Designing a minibinder against a VapC family toxin

An arginine stands out from one helix of this target, offering a positive tip for acidic partners and a long stalk for hydrophobic ones to lean on. The protein is a type II toxin-antitoxin system VapC family toxin from Tetrasphaera, possibly just one domain of it, and the binder has 83 residues. All structures and binding outcomes here are computed, and none has been checked by experiment.

Target sequence: MIIETSALVSILLDEPESVRLTRAVSTANRRWLSVANYVEASVVLQRRFGTARLADVDRLCTALQISIRSVTPRMGDLAVQAHVRYGQGSGHPAGLNFGDCFAYALAMDSGQPLLFVGRDFARTDVPAAAW

Starting binder: DDEKKEYKKAKKEFRKLVDKFEDLFEKYKSDPKKDPEEKEKIGKLAKQILQIYLNYLRHNKDPEIRKYMEREMRFLMVLLARA

Modelled complex:
Amino acid sequence: MIIETSALVSILLDEPESVRLTRAVSTANRRWLSVANYVEASVVLQRRFGTARLADVDRLCTALQISIRSVTPRMGDLAVQAHVRYGQGSGHPAGLNFGDCFAYALAMDSGQPLLFVGRDFARTDVPAAAW
Amino acid sequence: DDEKKEYKKAKKEFRKLVDKFEDLFEKYKSDPKKDPEEKEKIGKLAKQILQIYLNYLRHNKDPEIRKYMEREMRFLMVLLARA
Repeated sequence: MIIETSALVSILLDEPESVRLTRAVSTANRRWLSVANYVEASVVLQRRFGTARLADVDRLCTALQISIRSVTPRMGDLAVQAHVRYGQGSGHPAGLNFGDCFAYALAMDSGQPLLFVGRDFARTDVPAAAW
Repeated sequence: DDEKKEYKKAKKEFRKLVDKFEDLFEKYKSDPKKDPEEKEKIGKLAKQILQIYLNYLRHNKDPEIRKYMEREMRFLMVLLARA
């Protein structure tokens, strides 16, 4: 399962979906997070809380046994292609942002379903993880 | 045979209790009062689930059911640590 910023932040902020998302993550065979989305989630927390909660991202990744995956040149190329097809300004209604493209790329390259909250990824051909 | 039926029954009971734990935890989380009695019920249910898990590990060795139970125990432990 590929975890991305919307799902990770929903758990970190204890949003209404957090219990269901935690169970989906905990019961998956594999749990991968692109380092791009790790940074994005950390920036979301930093903007809202300053530095006080930055350690929570690492604690959650450890507790849920989430593997943070590097962005290789190949993954960068796939993310660029994702933005061409589904990105903001592409004309496509999915309107993926910068971070979304790395999550999409990792899911498609690994053949793993993507765990997300919201509608943007639902408008792509990415396999969705059930939650 | 009878051993396989016993394992499937244990898995089904375990799943029902974890589903109940999830529901109780969601109600507790959404309750602005954070009722201590509901927290106590969650704790008691978690102990019951743990006992079933430990008993399964001692008497049963089906690797697929064990793997399933270990994943659900991780879910419980993450939620309890954050409560």

The arginine is the target's Arg23, which shares its helix with Val19 and Thr22. The binder meets this surface with helices 1 and 3. Each trial is compared with the parent sequence, meaning the best design so far.

The first trial combines K29M and F75Y, and the result is much less likely to bind, by the model. In binder helix 1, Lys29 had formed a salt bridge with target Asp14 and hydrogen bonds to Ser18 and the Glu15 backbone. In helix 3, Phe75 had rested on target Val19, Thr22 and Arg23. Methionine drops a charge and tyrosine adds a hydroxyl, but with no reliable pose, neither can be singled out.

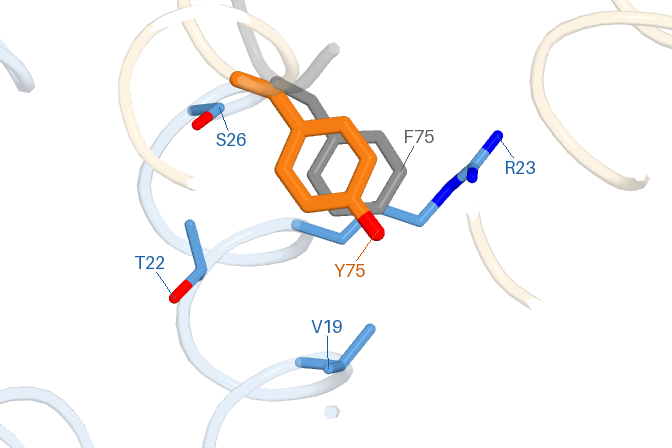
F75Y beside Val19, Thr22 and Arg23, with the old side chain gray, the new one orange and target residues blue. Only one of the repeated predictions is pictured each time, with dashes for its possible hydrogen bonds; some don't hold up in repeat predictions, and the text doesn't count them.

With R15M and F75M, the design is expected to be a far weaker binder, and it finds no convincing placement. Binder Arg15, in helix 1, only grazed target Arg23, so suspicion falls on position 75, where flexible methionine may be a poor substitute for a flat ring.

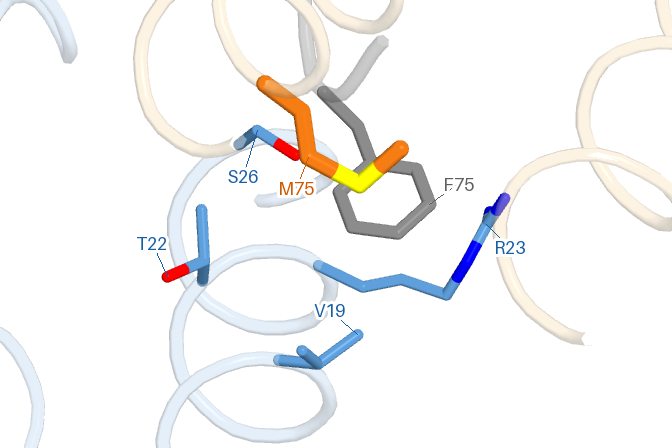
F75M with target Val19, Thr22, Arg23 and Ser26.

L79H and R82E, both in helix 3, make binding much less likely in the model. Binder Leu79 had covered target Val19 and Thr22, while Arg82 hydrogen-bonded to the Ile11 backbone. The variant's position is uncertain, but histidine is more polar than leucine, and glutamate cannot donate a hydrogen bond to a backbone carbonyl.

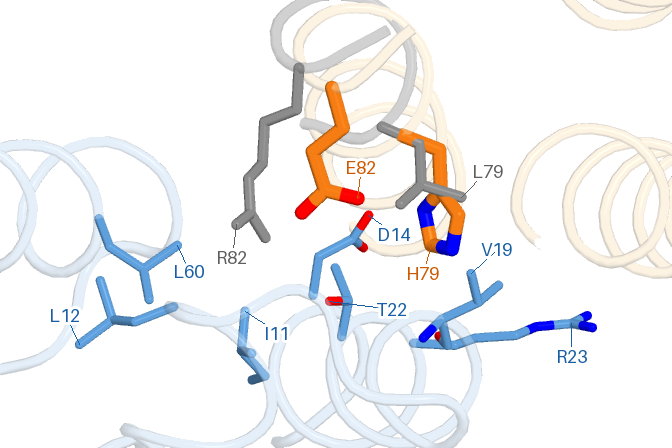
R82E and L79H laid onto the parent's pose, near target Ile11, Asp14, Val19 and Thr22.

Next come E26A and K29D in helix 1, giving what is expected to be a much weaker binder. Alanine shortens the binder side chain that lay against target Val19, and aspartate replaces the partner of target Asp14 with a like charge. Repulsion is plausible, though there is no dependable pose to show it.

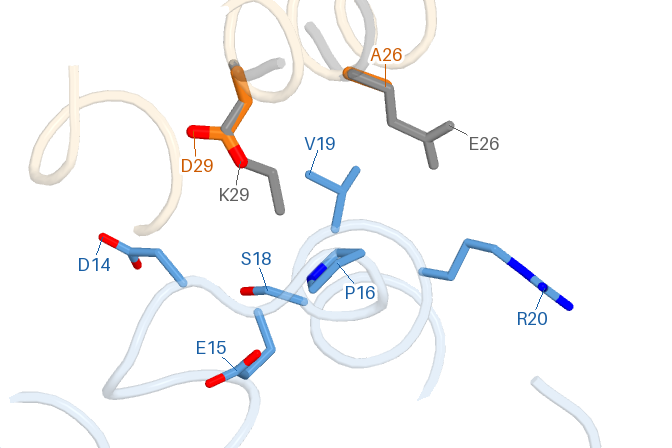
K29D and E26A with target Asp14, Ser18 and Val19.

A variant carrying D19Q and R74W is far less likely to bind, by the model, and lacks a settled pose. Binder Asp19 in helix 1 had paired with target Arg23, and Arg74 in helix 3 had hydrogen-bonded to target Gln65 and the Ser26 backbone. Tryptophan removes a positive charge near target Arg31, but any relief may be outweighed by its bulk or by the lost polar contacts.

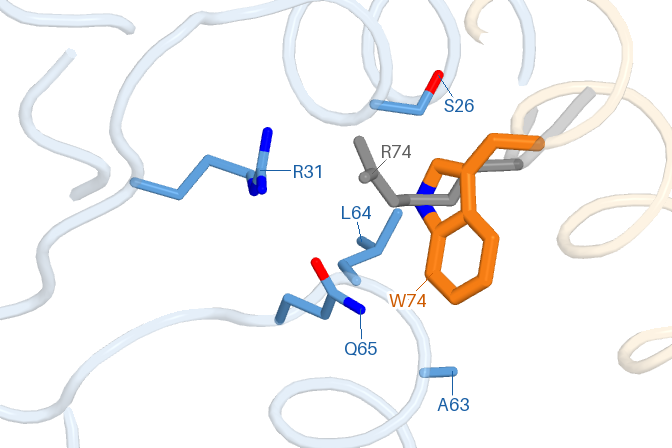
R74W among target Ser26, Arg31 and Gln65.

R15K with E72D is expected to make a weaker binder. Both mutations preserve charge, yet the model cannot place the variant with confidence. Binder Glu72, in helix 3, had bridged to target Arg23 and touched Thr27, and aspartate may be too short to do the same.

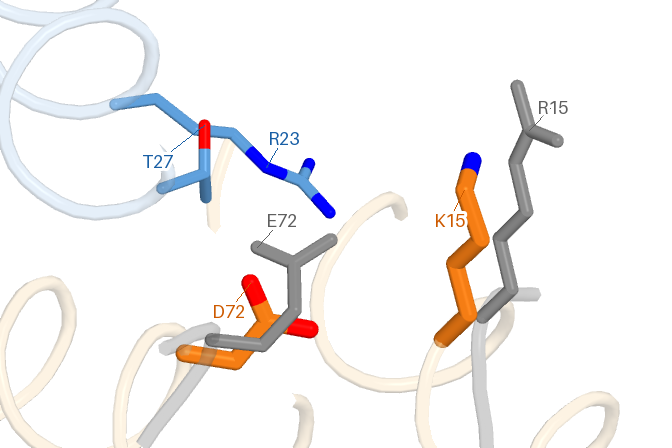
E72D and R15K with target Arg23 and Thr27.

Pairing R71A with F75W leaves the design much less likely to bind, by the model. Binder Arg71, in helix 3, had touched target Thr27 and hydrogen-bonded to Asn29, which an alanine side chain cannot do. Tryptophan may also be too large for the space Phe75 filled, although no trustworthy pose emerges to settle this.

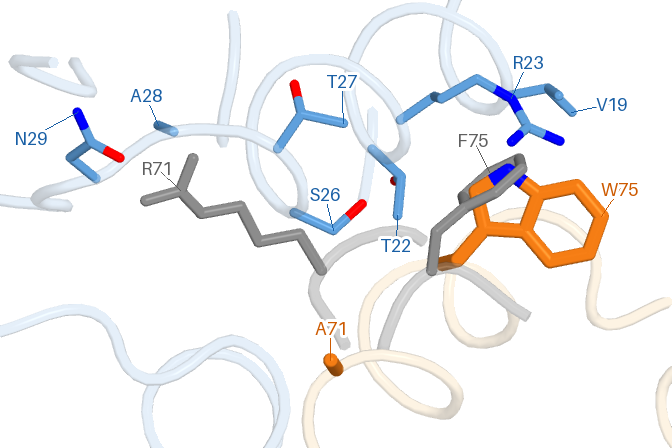
F75W and R71A along target Val19, Arg23, Thr27 and Asn29.

After D19Q and E22S, a far weaker binder is expected, with no well-defined pose. Both of these helix 1 acids had formed salt bridges with target Arg23, and Glu22 also leaned on Val19. Neutral replacements probably leave the arginine's charge poorly matched.

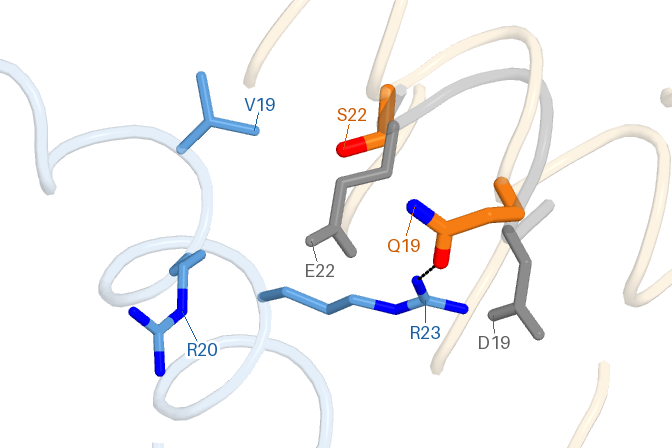
E22S and D19Q near target Val19, Arg20 and Arg23.

K29L and S30R give a design that is more likely to bind, by the model. Binder Leu29 gives up the lysine's salt bridge and hydrogen bonds and instead lies against target Asp14 and Pro16. Arg30 reaches that same proline, where serine had no lasting contact. Further along helix 1, binder Glu22 and Asp23 gain salt bridges to target Arg20. The gain may come from this rearranged fit, and both mutations enter the parent sequence.

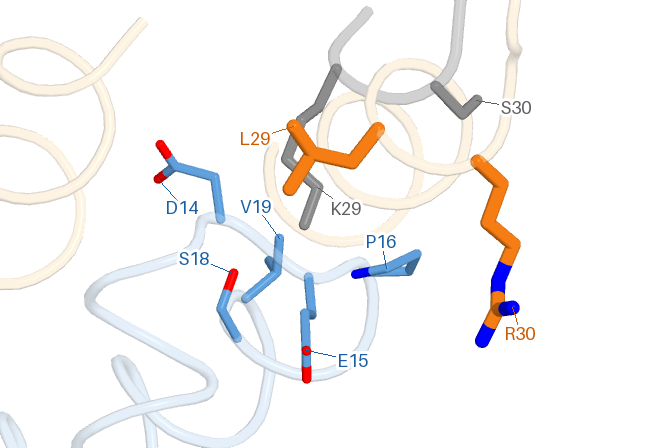
K29L and S30R beside target Asp14, Pro16 and Val19.

On this new parent, L29R and E72Y are expected to weaken binding greatly. Arginine restores a positive charge near target Asp14 but replaces the leucine that lay there, while tyrosine removes binder Glu72's salt bridge to target Arg23. No reliable pose remains to separate the effects.

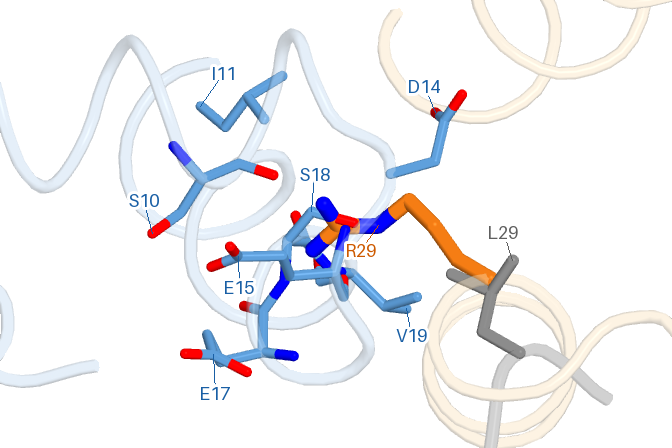
L29R laid onto the parent's pose, near target Asp14, Glu15 and Ser18.

The design with F75I and L79I is less likely to bind, by the model. Binder Ile79 keeps leucine's contacts with target Val19 and Thr22, but Ile75 leaves those residues and touches Arg23 and Ser26. The salt bridges from binder Asp19 to target Arg23 and from binder Glu22 to target Arg20 also disappear. This suggests that the ring's breadth helps seat the binder, though the two mutations are not tested apart.

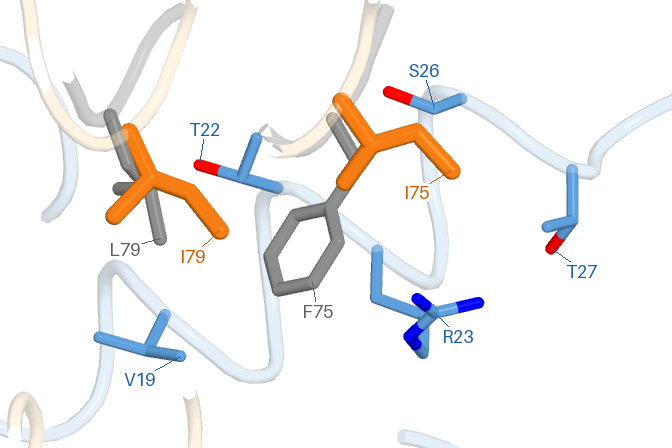
F75I and L79I against target Val19, Thr22, Arg23 and Ser26.

Two tyrosines, L29Y and R82Y, produce a much weaker binder in the prediction, without a credible pose. In the parent, binder Arg82 hydrogen-bonds to the backbone of target Ile11 and Leu12 and pairs with Asp14. Tyrosine cannot supply that charge, and a second ring in place of Leu29 might crowd the Asp14 loop.

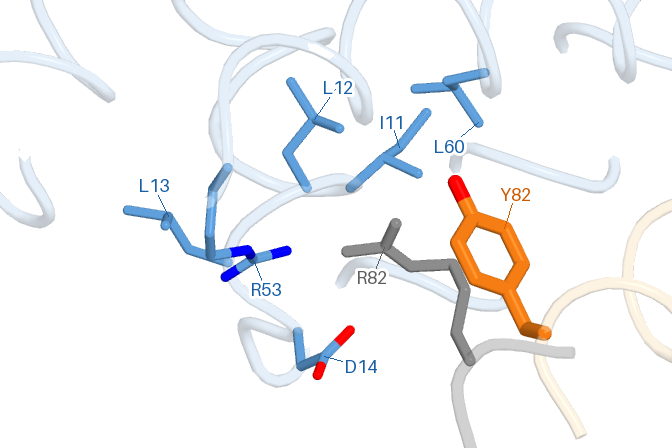
R82Y with target Ile11, Leu12, Asp14 and Arg53.

E22D together with R82H is far less likely to bind, by the model. Binder Glu22 had reached both target Arg20 and Arg23, and Arg82 had reached Asp14 and the nearby backbone. Both replacements are shorter, and histidine is mostly neutral, so these links may fail, although the pose is too uncertain to tell.

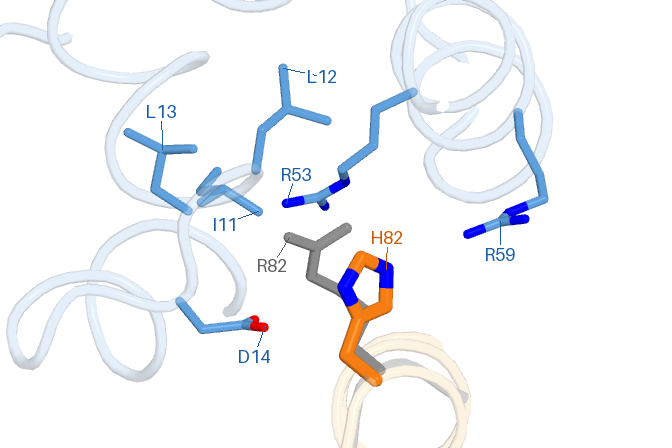
R82H with target Ile11, Leu12 and Asp14.

Introducing Y7G and R71G yields what is expected to be a stronger binder. Position 7, in binder helix 1, has no consistent target contact before or after. Gly71 loses the arginine's hydrogen bonds to target Thr27 and Asn29 and only brushes the surface. Meanwhile binder Glu72 settles against target Thr27, Phe75 gains a backbone hydrogen bond to Ser26, and Glu26 moves from Pro16 to Arg20. Helix 3 may sit closer without the long side chain, but glycine usually destabilizes helices, and the contacts do not fully explain the result. Both mutations are carried forward.

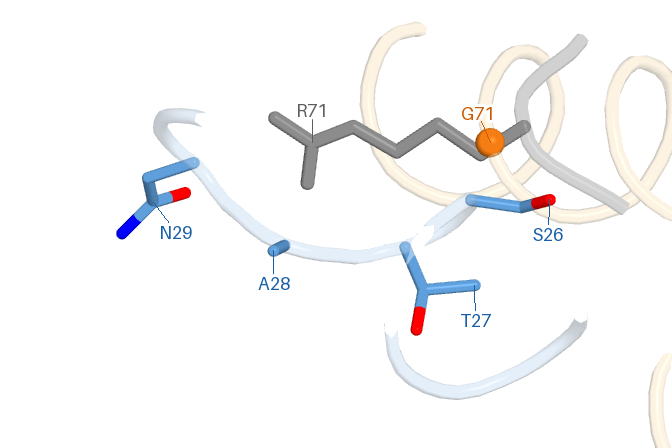
R71G beside target Ser26, Thr27 and Asn29.

With E72D and F75K, binding becomes much less likely in the model, and no clear pose survives. Aspartate again shortens a binder partner of target Arg23. Lysine puts a positive charge beside that arginine, in place of the ring covering Val19 and Thr22, which is probably a poor match.

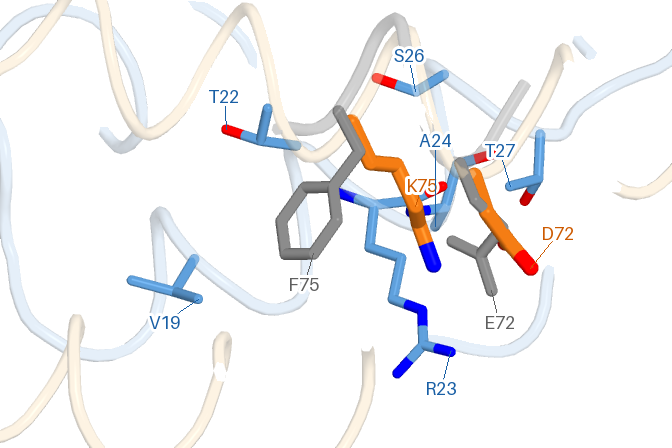
F75K and E72D laid onto the parent's pose, near target Val19, Thr22, Arg23 and Thr27.

A10V and V78Y make the design more likely to bind, by the model. Binder position 10, in helix 1, makes no steady target contact with either side chain. In helix 3, Val78 had touched target Thr22, Ala63 and Leu64, and tyrosine keeps these while extending to Ile11 and Leu60. Binder Arg74 now rests on target Gln65, while Leu79 loses its contacts. Fuller coverage of a hydrophobic patch is the likeliest explanation, though A10V may contribute. Both mutations are kept.

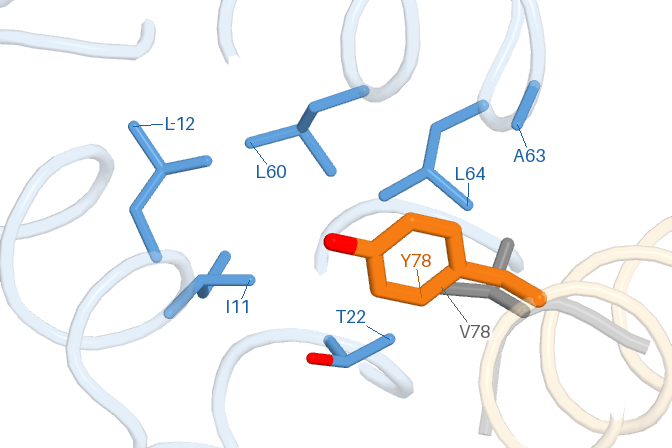
V78Y among target Ile11, Thr22, Leu60, Ala63 and Leu64.

The best design overall carries Y7G, A10V, K29L, S30R, R71G and V78Y. It has a confidently modeled interface and is expected to be a much stronger binder than the starting sequence.

Final binder: DDEKKEGKKVKKEFRKLVDKFEDLFEKYLRDPKKDPEEKEKIGKLAKQILQIYLNYLRHNKDPEIRKYMEGEMRFLMYLLARA

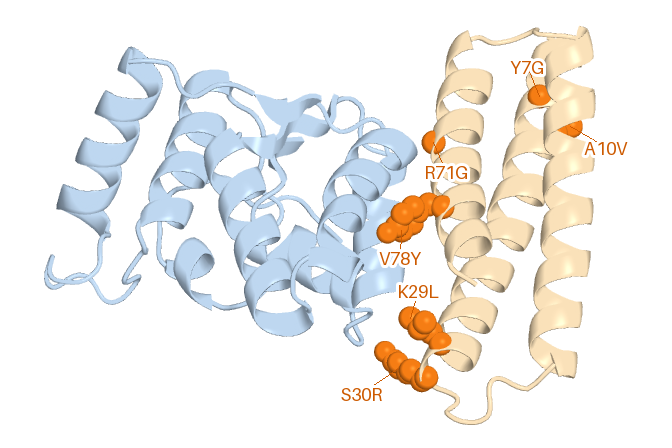
The whole final complex, with the target pale blue, the binder pale orange and side chains that differ from the start as orange spheres.

Because every trial changes two residues, the lessons for single positions are inferences. The predictions favor a hydrophobic center, with binder Phe75 across target Val19, Thr22 and Arg23, and a large ring such as Tyr78 reaching Ile11, Leu60 and Leu64. Around it they favor acids, with binder Asp19, Glu22 and Glu72 facing target Arg23 and Glu26 facing Arg20. At the edges, binder Arg82 suits target Asp14 and the nearby backbone, Arg74 suits the Ser26 backbone, and Leu29 with Arg30 suits the loop holding Asp14 and Pro16. Binder position 71 can do without a side chain. The changes to avoid, as modeled, are replacing Phe75 or Arg82, even with similar residues, and shortening or neutralizing the acids around the target's Arg23.